Target, a cation transporter from Halomonadaceae (possibly a single domain of it): MELQQLRRAVREQADLEIHVVRHTGSQLYQVECLPTDGESQLLRRSGKPKLYRSLDAAEDDLRQAGVHRAWLVHQVPNDEVVGRPPNYHHPLTSRIPLSF

Starting binder, a 64-residue minibinder: SRKIKIKLAKKLLKKYLKIKKKFQKKIFYKIDNDNYDVDDVLKINNKFLRIRRFYFRLIRIILA

In silico complex, binder last:
């Protein structure tokens, strides 16, 4: 989904869920758009997944598109988890509500 | 002693923070130019994550 299409998508899909995603320790954020009955899509700019340097930068773009609530999702890469005791067979994630 | 181990761990953390800033500058410079190759930026970020894993494993070993 291109960034310029996001405002229309937000108006037209009441149940569109927005995730700001960061891998643990990463310097970068991405935005994932999750429609109720479709596959999730990364937010793109000029055909490329848009990379954000900060949470504030992602929230600024989302706010301009009419988004005021989202989830902050932290993901642990599998290779970091696999190097741990056997009880960690899947990546750990957290979900934190955002309001802006 | 435990005090010496903590001093060594703090020294390693300081080195890690300098490396983190260096990678951050490189990544942000590419993003700010707005003509970046996404795969190139992600490759640099993945290299940083491997270095982070190395330093945190060392610190864990020292404090064990």
């Amino acid at each position: 989904m291109e960034l310029q299409q996001l405002r229309r998508a937000v108006r037209e899909q009441a149940d569109l869920e927005i995730h700001v995603v960061r891998h643990t320790g990463s310097q970068l954020y991405q935005v994932e758009c999750l429609p109720t009955d479709g596959e999730s899509q990364l937010l793109r700019r000029s055909g490329k997944p848009k990379l954000y340097r900060s949470l504030d930068a992602a929230e600024d773009d989302l706010r301009q598109a009419g988004v005021h609530r989202a989830w902050l999702v932290h993901q642990v890469p599998n290779d970091e988890v696999v190097g741990r005791p056997p009880n960690y067979h899947h990546p750990l994630t957290s979900r934190i509500p955002l309001s802006f | 002693s435990r005090k010496i181990k903590i001093k060594l761990a703090k020294k390693l953390l300081k080195k890690y923070l300098k490396i983190k800033k260096k990678f951050q500058k490189k990544i942000f410079y590419k993003i700010d130019n707005d003509n970046y190759d996404v795969d190139d930026v992600l490759k640099i970020n993945n290299k940083f994550l491997r270095i982070r894993r190395f330093y945190f494993r060392l610190i864990r070993i020292i404090l064990a």

The site is formed by target loops, including Gly25 to Leu28 and a basic stretch holding Arg45, Lys48, Pro49, Leu51 and Arg53. The binder meets it with two helices and their connecting loop. All structures and binding effects described here are computed predictions, not measurements. Each round mutates the baseline, the best binder so far, and is ranked against it.

## Round 1

Val38 to Trp and Leu49 to Phe, both in helix 2, together rank lower. In the baseline, Val38 rests on target Lys48 and Pro49, and Leu49 on target Gly25. The variant cannot be placed with confidence. One or both aromatic rings may be too bulky, and the starting design stays.

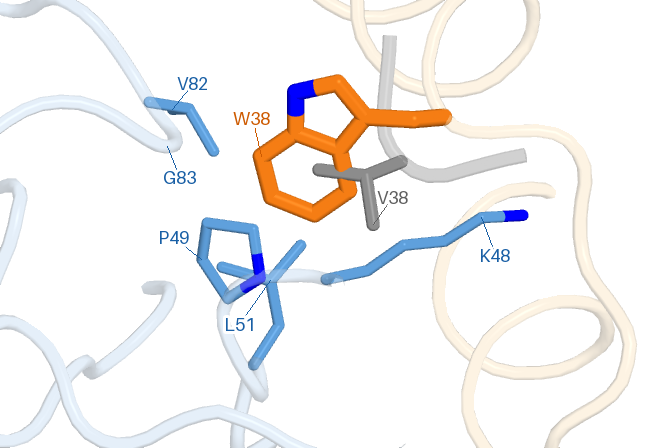
Val38 to Trp near target Lys48, Pro49 and Leu51, with the old side chain gray, the new one orange and target residues blue. These views use one predicted model apiece and draw its polar contacts as dashes; the discussion ignores those that don't recur across predictions.

## Round 2

Asn45 to Lys, in helix 2, lowers the rank. Asn45 hydrogen bonds to target Ser26 and lies against target Leu28, whereas the lysine variant has no reliable pose. A long, positive side chain probably cannot reproduce this short-range polar contact.

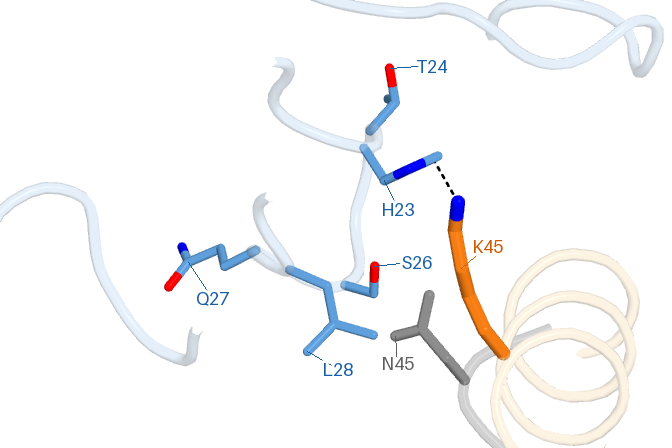
Asn45 to Lys beside target Ser26, Gln27 and Leu28.

## Round 3

With Arg52 to Trp and Arg53 to Tyr in helix 2, the design ranks lower. The two arginines only graze the target, Arg52 near Thr24, Gly25 and Glu80, and Arg53 near Asp79 and Glu80. The variant's placement is uncertain. Such light contacts explain little, although the lost charges may have complemented the target's acidic residues.

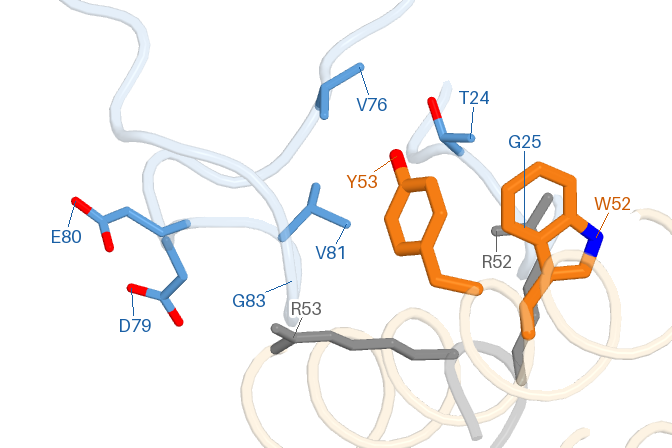
Arg52 to Trp and Arg53 to Tyr near target Thr24, Gly25, Asp79 and Glu80.

## Round 4

Asn33 to Lys in helix 1 and Val38 to Thr in helix 2 rank far higher. Neither residue at position 33 holds a steady contact. Val38 touches target Lys48 and Pro49, while Thr38 touches Lys48 and Leu51. Binder Ile27 gains packing on target Gln27, and the backbones of binder Asp34 and Tyr36 gain hydrogen bonds to target Arg45. Threonine offers valine's shape with a hydroxyl, which may suit this partly polar patch, but its effect is not isolated. Both mutations enter the baseline.

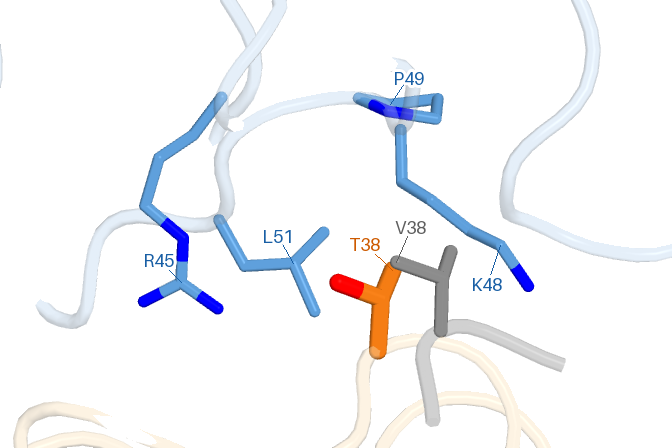
Val38 to Thr among target Arg45, Lys48, Pro49 and Leu51.

## Round 5

Lys20 to Glu and Phe28 to Tyr, both in helix 1, leave the rank about level. Lys20 only brushes target Gln27, while Glu20 hydrogen bonds to it through its own backbone. Tyr28 keeps phenylalanine's packing on target Arg53 and adds a hydrogen bond to that residue's backbone. Binder Leu49 also gains contact with target Ser26. The extra contacts bring no net predicted benefit, and the pair is not kept.

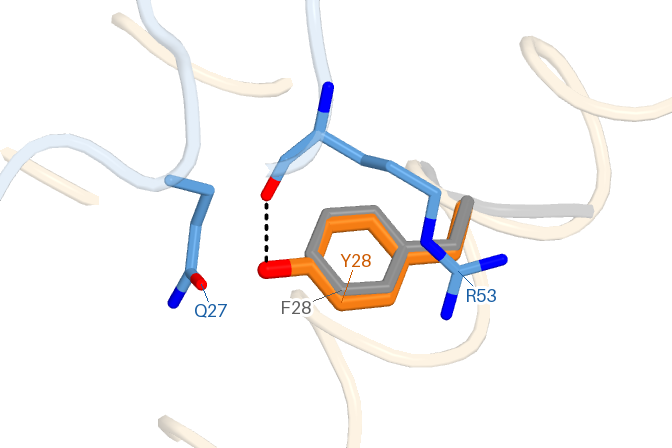
Phe28 to Tyr beside target Gln27 and Arg53.

## Round 6

The helix 2 pair Thr38 to Lys and Asp39 to Glu ranks far lower. Thr38 sits against target Lys48 and Leu51, and Asp39 forms a salt bridge with Lys48. No dependable pose emerges for the variant. A lysine may be crowded and repelled beside target Lys48, and glutamate, though still acidic, may be too long for the same bridge.

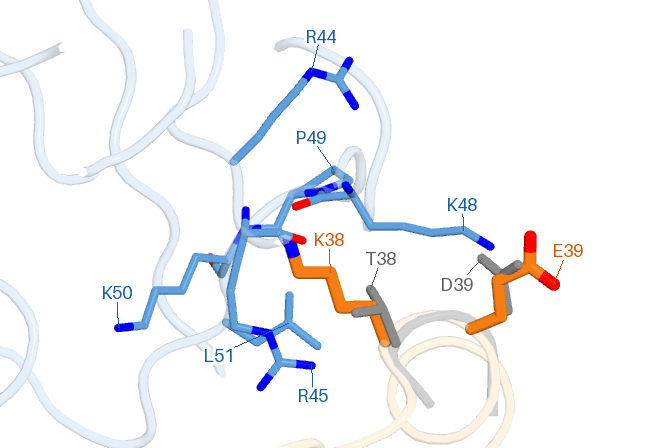
Thr38 to Lys and Asp39 to Glu near target Lys48, Pro49 and Leu51, with the variant laid onto the earlier pose.

## Round 7

Asn45 to Tyr and Phe48 to Leu, in helix 2, send the rank far lower. Asn45 hydrogen bonds to target Ser26 and the Gln27 backbone and touches Leu28, while binder Phe48 leans on target Gln27. The variant is not confidently docked. As in round 2, a larger residue at position 45 may not fit, though losing the Phe48 ring could also contribute.

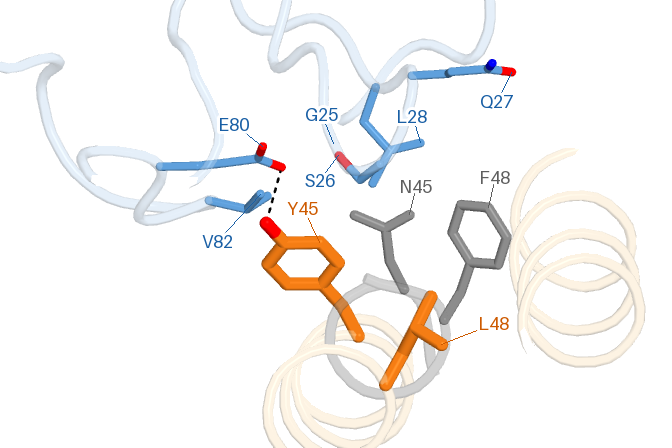
Asn45 to Tyr and Phe48 to Leu near target Gly25, Ser26, Gln27 and Leu28.

## Round 8

Asn45 to Asp in helix 2, with Ala64 to Gln at the C-terminus, ranks higher. Asp45 retains asparagine's hydrogen bonds to target Ser26 and the Gln27 backbone, still touches Leu28, and adds packing on Ser26. Binder Thr38 now packs against target Pro49 and hydrogen bonds to its backbone. Position 64 has no steady contact before or after. Aspartate, a strong hydrogen bond acceptor of asparagine's size, is the likelier cause, but is not tested alone. Both mutations are carried forward.

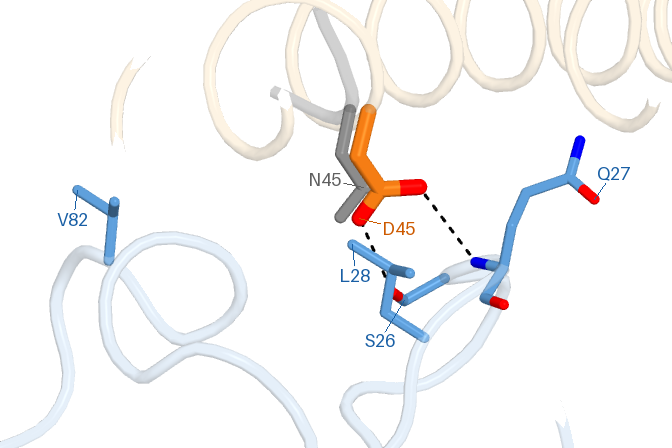
Asn45 to Asp beside target Ser26, Gln27 and Leu28.

## Round 9

Lys20 to Ser in helix 1 and Asp39 to Ser in helix 2 rank far lower. In this baseline, the Lys20 backbone hydrogen bonds to target Gln27, and Asp39 pairs with target Lys48. Neither serine keeps a steady contact. Binder Gln24 and Ile27 also lose their packing on target Gln27, and binder Tyr36 its backbone bond to target Arg45. The missing salt bridge is a plausible cause, though both ends of the interface are affected.

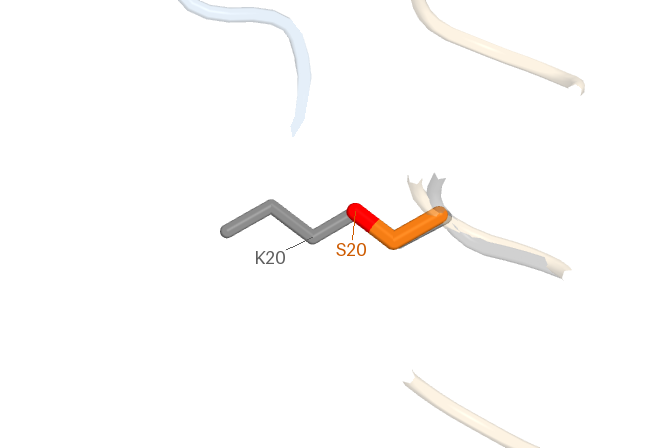
Lys20 to Ser, with the old binder laid onto the new pose and no target residue close enough to be drawn.

## Round 10

Leu42 to Gly and Leu49 to Ala, both in helix 2, give a design that ranks far lower. Leu42 covers target Leu51, and Leu49 covers target Gly25 and Ser26. The variant lacks a trustworthy pose. Both mutations remove nonpolar surface, and glycine may also destabilize the helix.

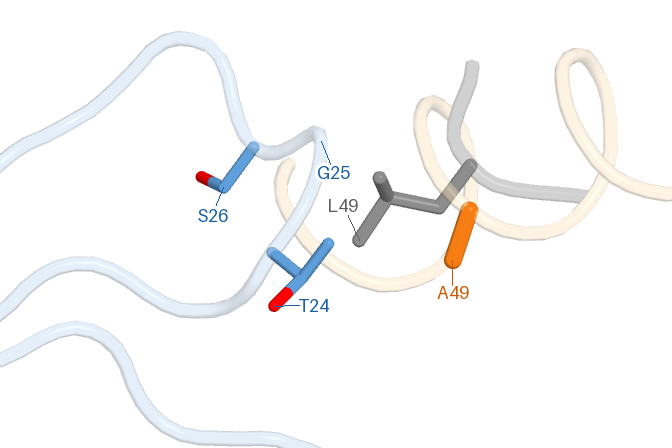
Leu49 to Ala near target Thr24, Gly25 and Ser26, with the variant laid onto the earlier pose.

## Round 11

Gln24 to Tyr, in helix 1, raises the rank. Gln24 touches and hydrogen bonds to target Gln27. Tyr24 spreads across both Ser26 and Gln27 and bonds to the Gln27 backbone. Binder Lys20 and Phe28 gain packing on target Gln27, while Lys20 loses its backbone bond there, Ile27 its packing there, and Asp45 its packing on target Ser26. A broad ring with a polar tip seems to suit this loop. Tyr24, which alone accounts for the gain, joins the baseline.

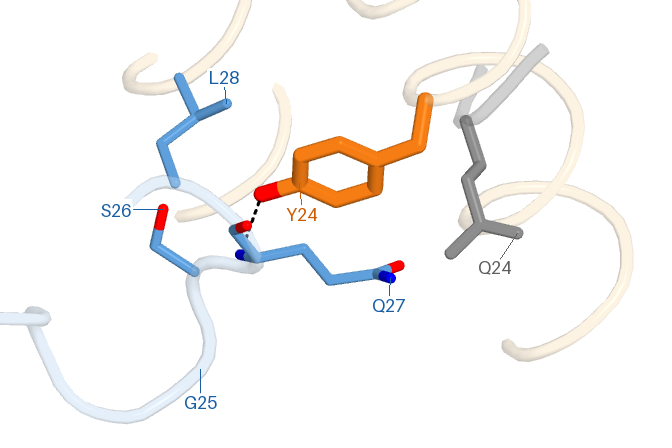
Gln24 to Tyr beside target Gly25, Ser26, Gln27 and Leu28.

## Round 12

When Asn46 to Met is combined with Phe48 to Leu in helix 2, the design ranks lower. Asn46 rests on target Val82 and Phe48 skims target Gly25, but neither replacement makes steady contact. Binder Tyr24 gains target Leu28, while binder Phe28 loses target Gln27, Leu49 loses target Ser26, and Asp37 loses a salt bridge to target Lys48. These scattered changes suggest a shifted fit that cannot be assigned to either mutation.

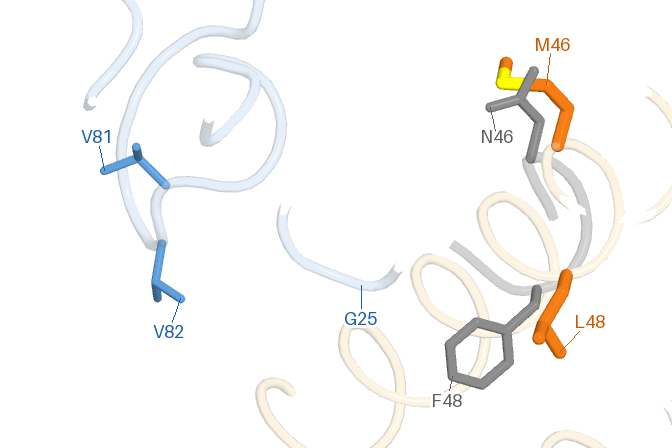
Asn46 to Met and Phe48 to Leu near target Gly25, Val81 and Val82.

## Round 13

Tyr24 to Gln in helix 1 and Arg53 to Ser in helix 2 rank lower. Gln24 touches and hydrogen bonds to target Gln27 but gives up tyrosine's contact with Ser26, and binder Lys20 no longer packs on Gln27. Ser53 cannot replace the salt bridge from binder Arg53 to target Asp79. Reversing round 11 could explain the drop by itself, so the value of that bridge is unresolved.

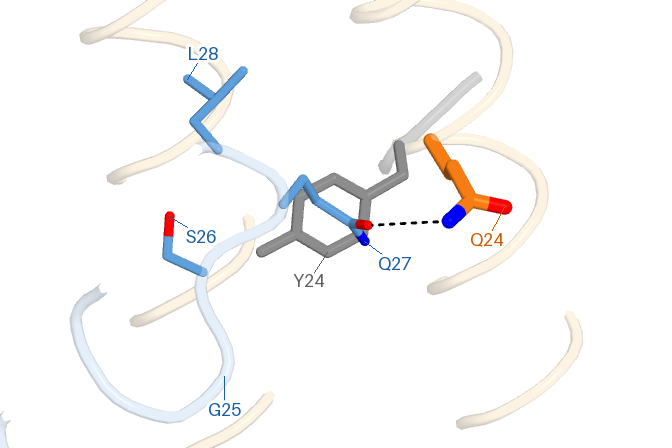
Tyr24 to Gln beside target Gly25, Ser26, Gln27 and Leu28.

## Round 14

Leu49 to Gln, in helix 2, ranks about the same. Leucine lies on target Gly25 and Ser26. Glutamine hydrogen bonds to the Gly25 backbone and touches Ser26 and Val82, while binder Phe28 loses contact with target Gln27. A polar residue of similar size appears to serve equally well against this exposed backbone. The baseline keeps Leu49.

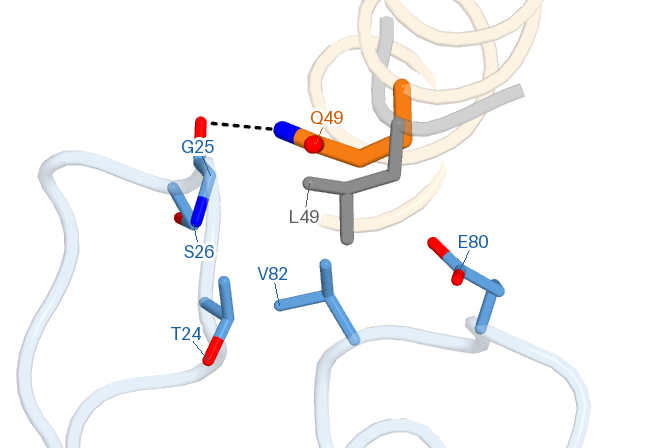
Leu49 to Gln near target Gly25, Ser26 and Val82.

## Round 15

After Thr38 to Val and Leu42 to Ile, both in helix 2, the rank is far lower. Val38 still touches target Lys48 and Leu51 but loses threonine's packing and hydrogen bond with Pro49. Leu42 packs against target Leu51 and Val82, which Ile42 only grazes. Binder Tyr36 loses packing on target Arg45 and Leu51, and binder Phe28 on target Gln27. The missing hydroxyl, isoleucine's different branching, or both may loosen the fit.

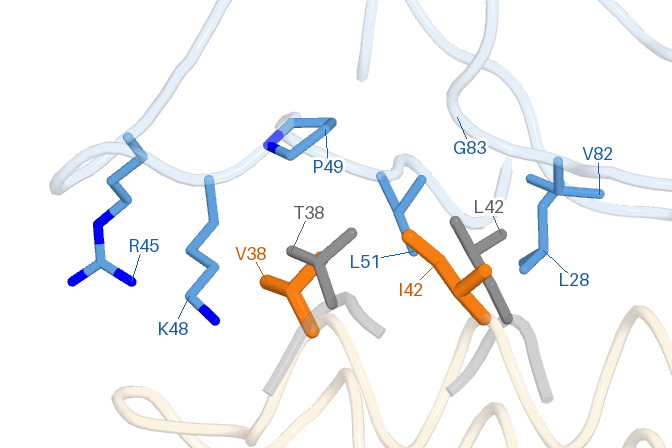
Thr38 to Val and Leu42 to Ile near target Lys48, Pro49, Leu51 and Val82.

## Round 16

Lys47 to Arg and Leu49 to Gln, in helix 2, leave the rank essentially unchanged. Neither basic residue at position 47 engages the target steadily. Gln49 again trades leucine's packing on target Gly25 for a bond to its backbone, keeps Ser26 and reaches Val82. Taken with round 14, this suggests that Arg47 is neutral too. Neither mutation is adopted.

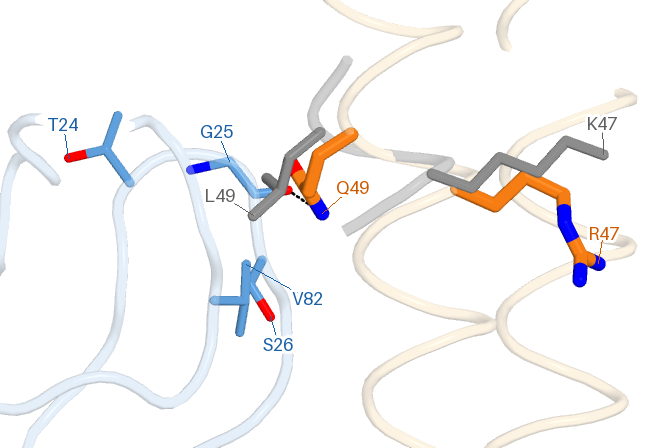
Lys47 to Arg and Leu49 to Gln, shown with target Gly25, Ser26 and Val82.

## Round 17

Thr38 to Val together with Asp39 to Gly, in helix 2, ranks far lower. The variant has no well-defined pose. It lacks both the Thr38 hydroxyl that bonds to the target Pro49 backbone and the Asp39 charge that pairs with target Lys48, and glycine may also fray the start of the helix. These effects cannot be separated, and the baseline stands.

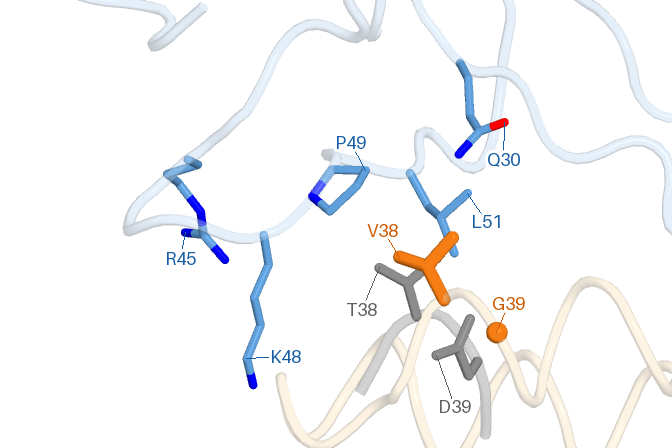
Thr38 to Val and Asp39 to Gly near target Arg45, Lys48, Pro49 and Leu51.

## What the predictions favor

The best design is the baseline reached in round 11: SRKIKIKLAKKLLKKYLKIKKKFYKKIFYKIDKDNYDTDDVLKIDNKFLRIRRFYFRLIRIILQ

It carries Gln24 to Tyr, Asn33 to Lys, Val38 to Thr, Asn45 to Asp and Ala64 to Gln. It ranks far higher than the start, and its interface is predicted with confidence.

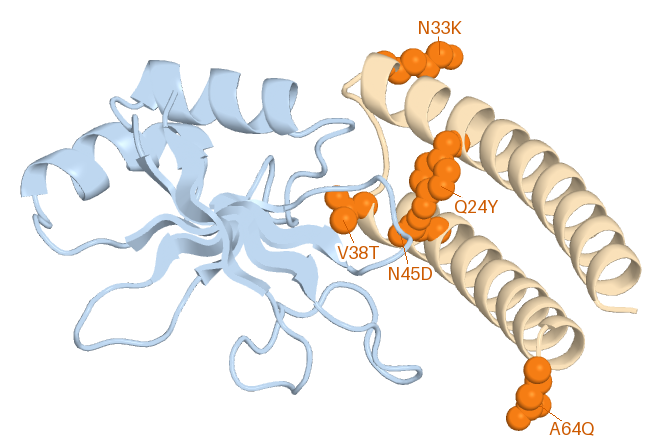
The whole final complex, with the target pale blue, the binder pale orange and side chains that differ from the start as orange spheres.

At the target loop from Gly25 to Leu28, the predictions favor tyrosine at binder position 24 and a short hydrogen bond acceptor, aspartate or asparagine, at 45. Position 49 accepts leucine or glutamine.

Around target Lys48, Pro49 and Leu51, they favor a small hydroxyl-bearing threonine at binder position 38, aspartate at 39 and leucine at 42, although these preferences all rest on paired mutations. Binder Ile31, Tyr36 and Val41 complete the modelled packing around target Leu51. Charges are complementary across the interface: binder Asp37 and Asp39 meet target Lys48, binder Asp32 meets target Arg53, and binder Arg53 meets target Asp79.

The predictions disfavor long or bulky residues at binder positions 38 and 45, with the clearest evidence against lysine at 45. Designs that replace Asp39, Leu42 or Phe48 also rank lower, always with a second mutation present. Extra hydrogen bonds alone do not ensure a higher rank, and even swaps between similar residues warrant caution near target Lys48 and Leu51.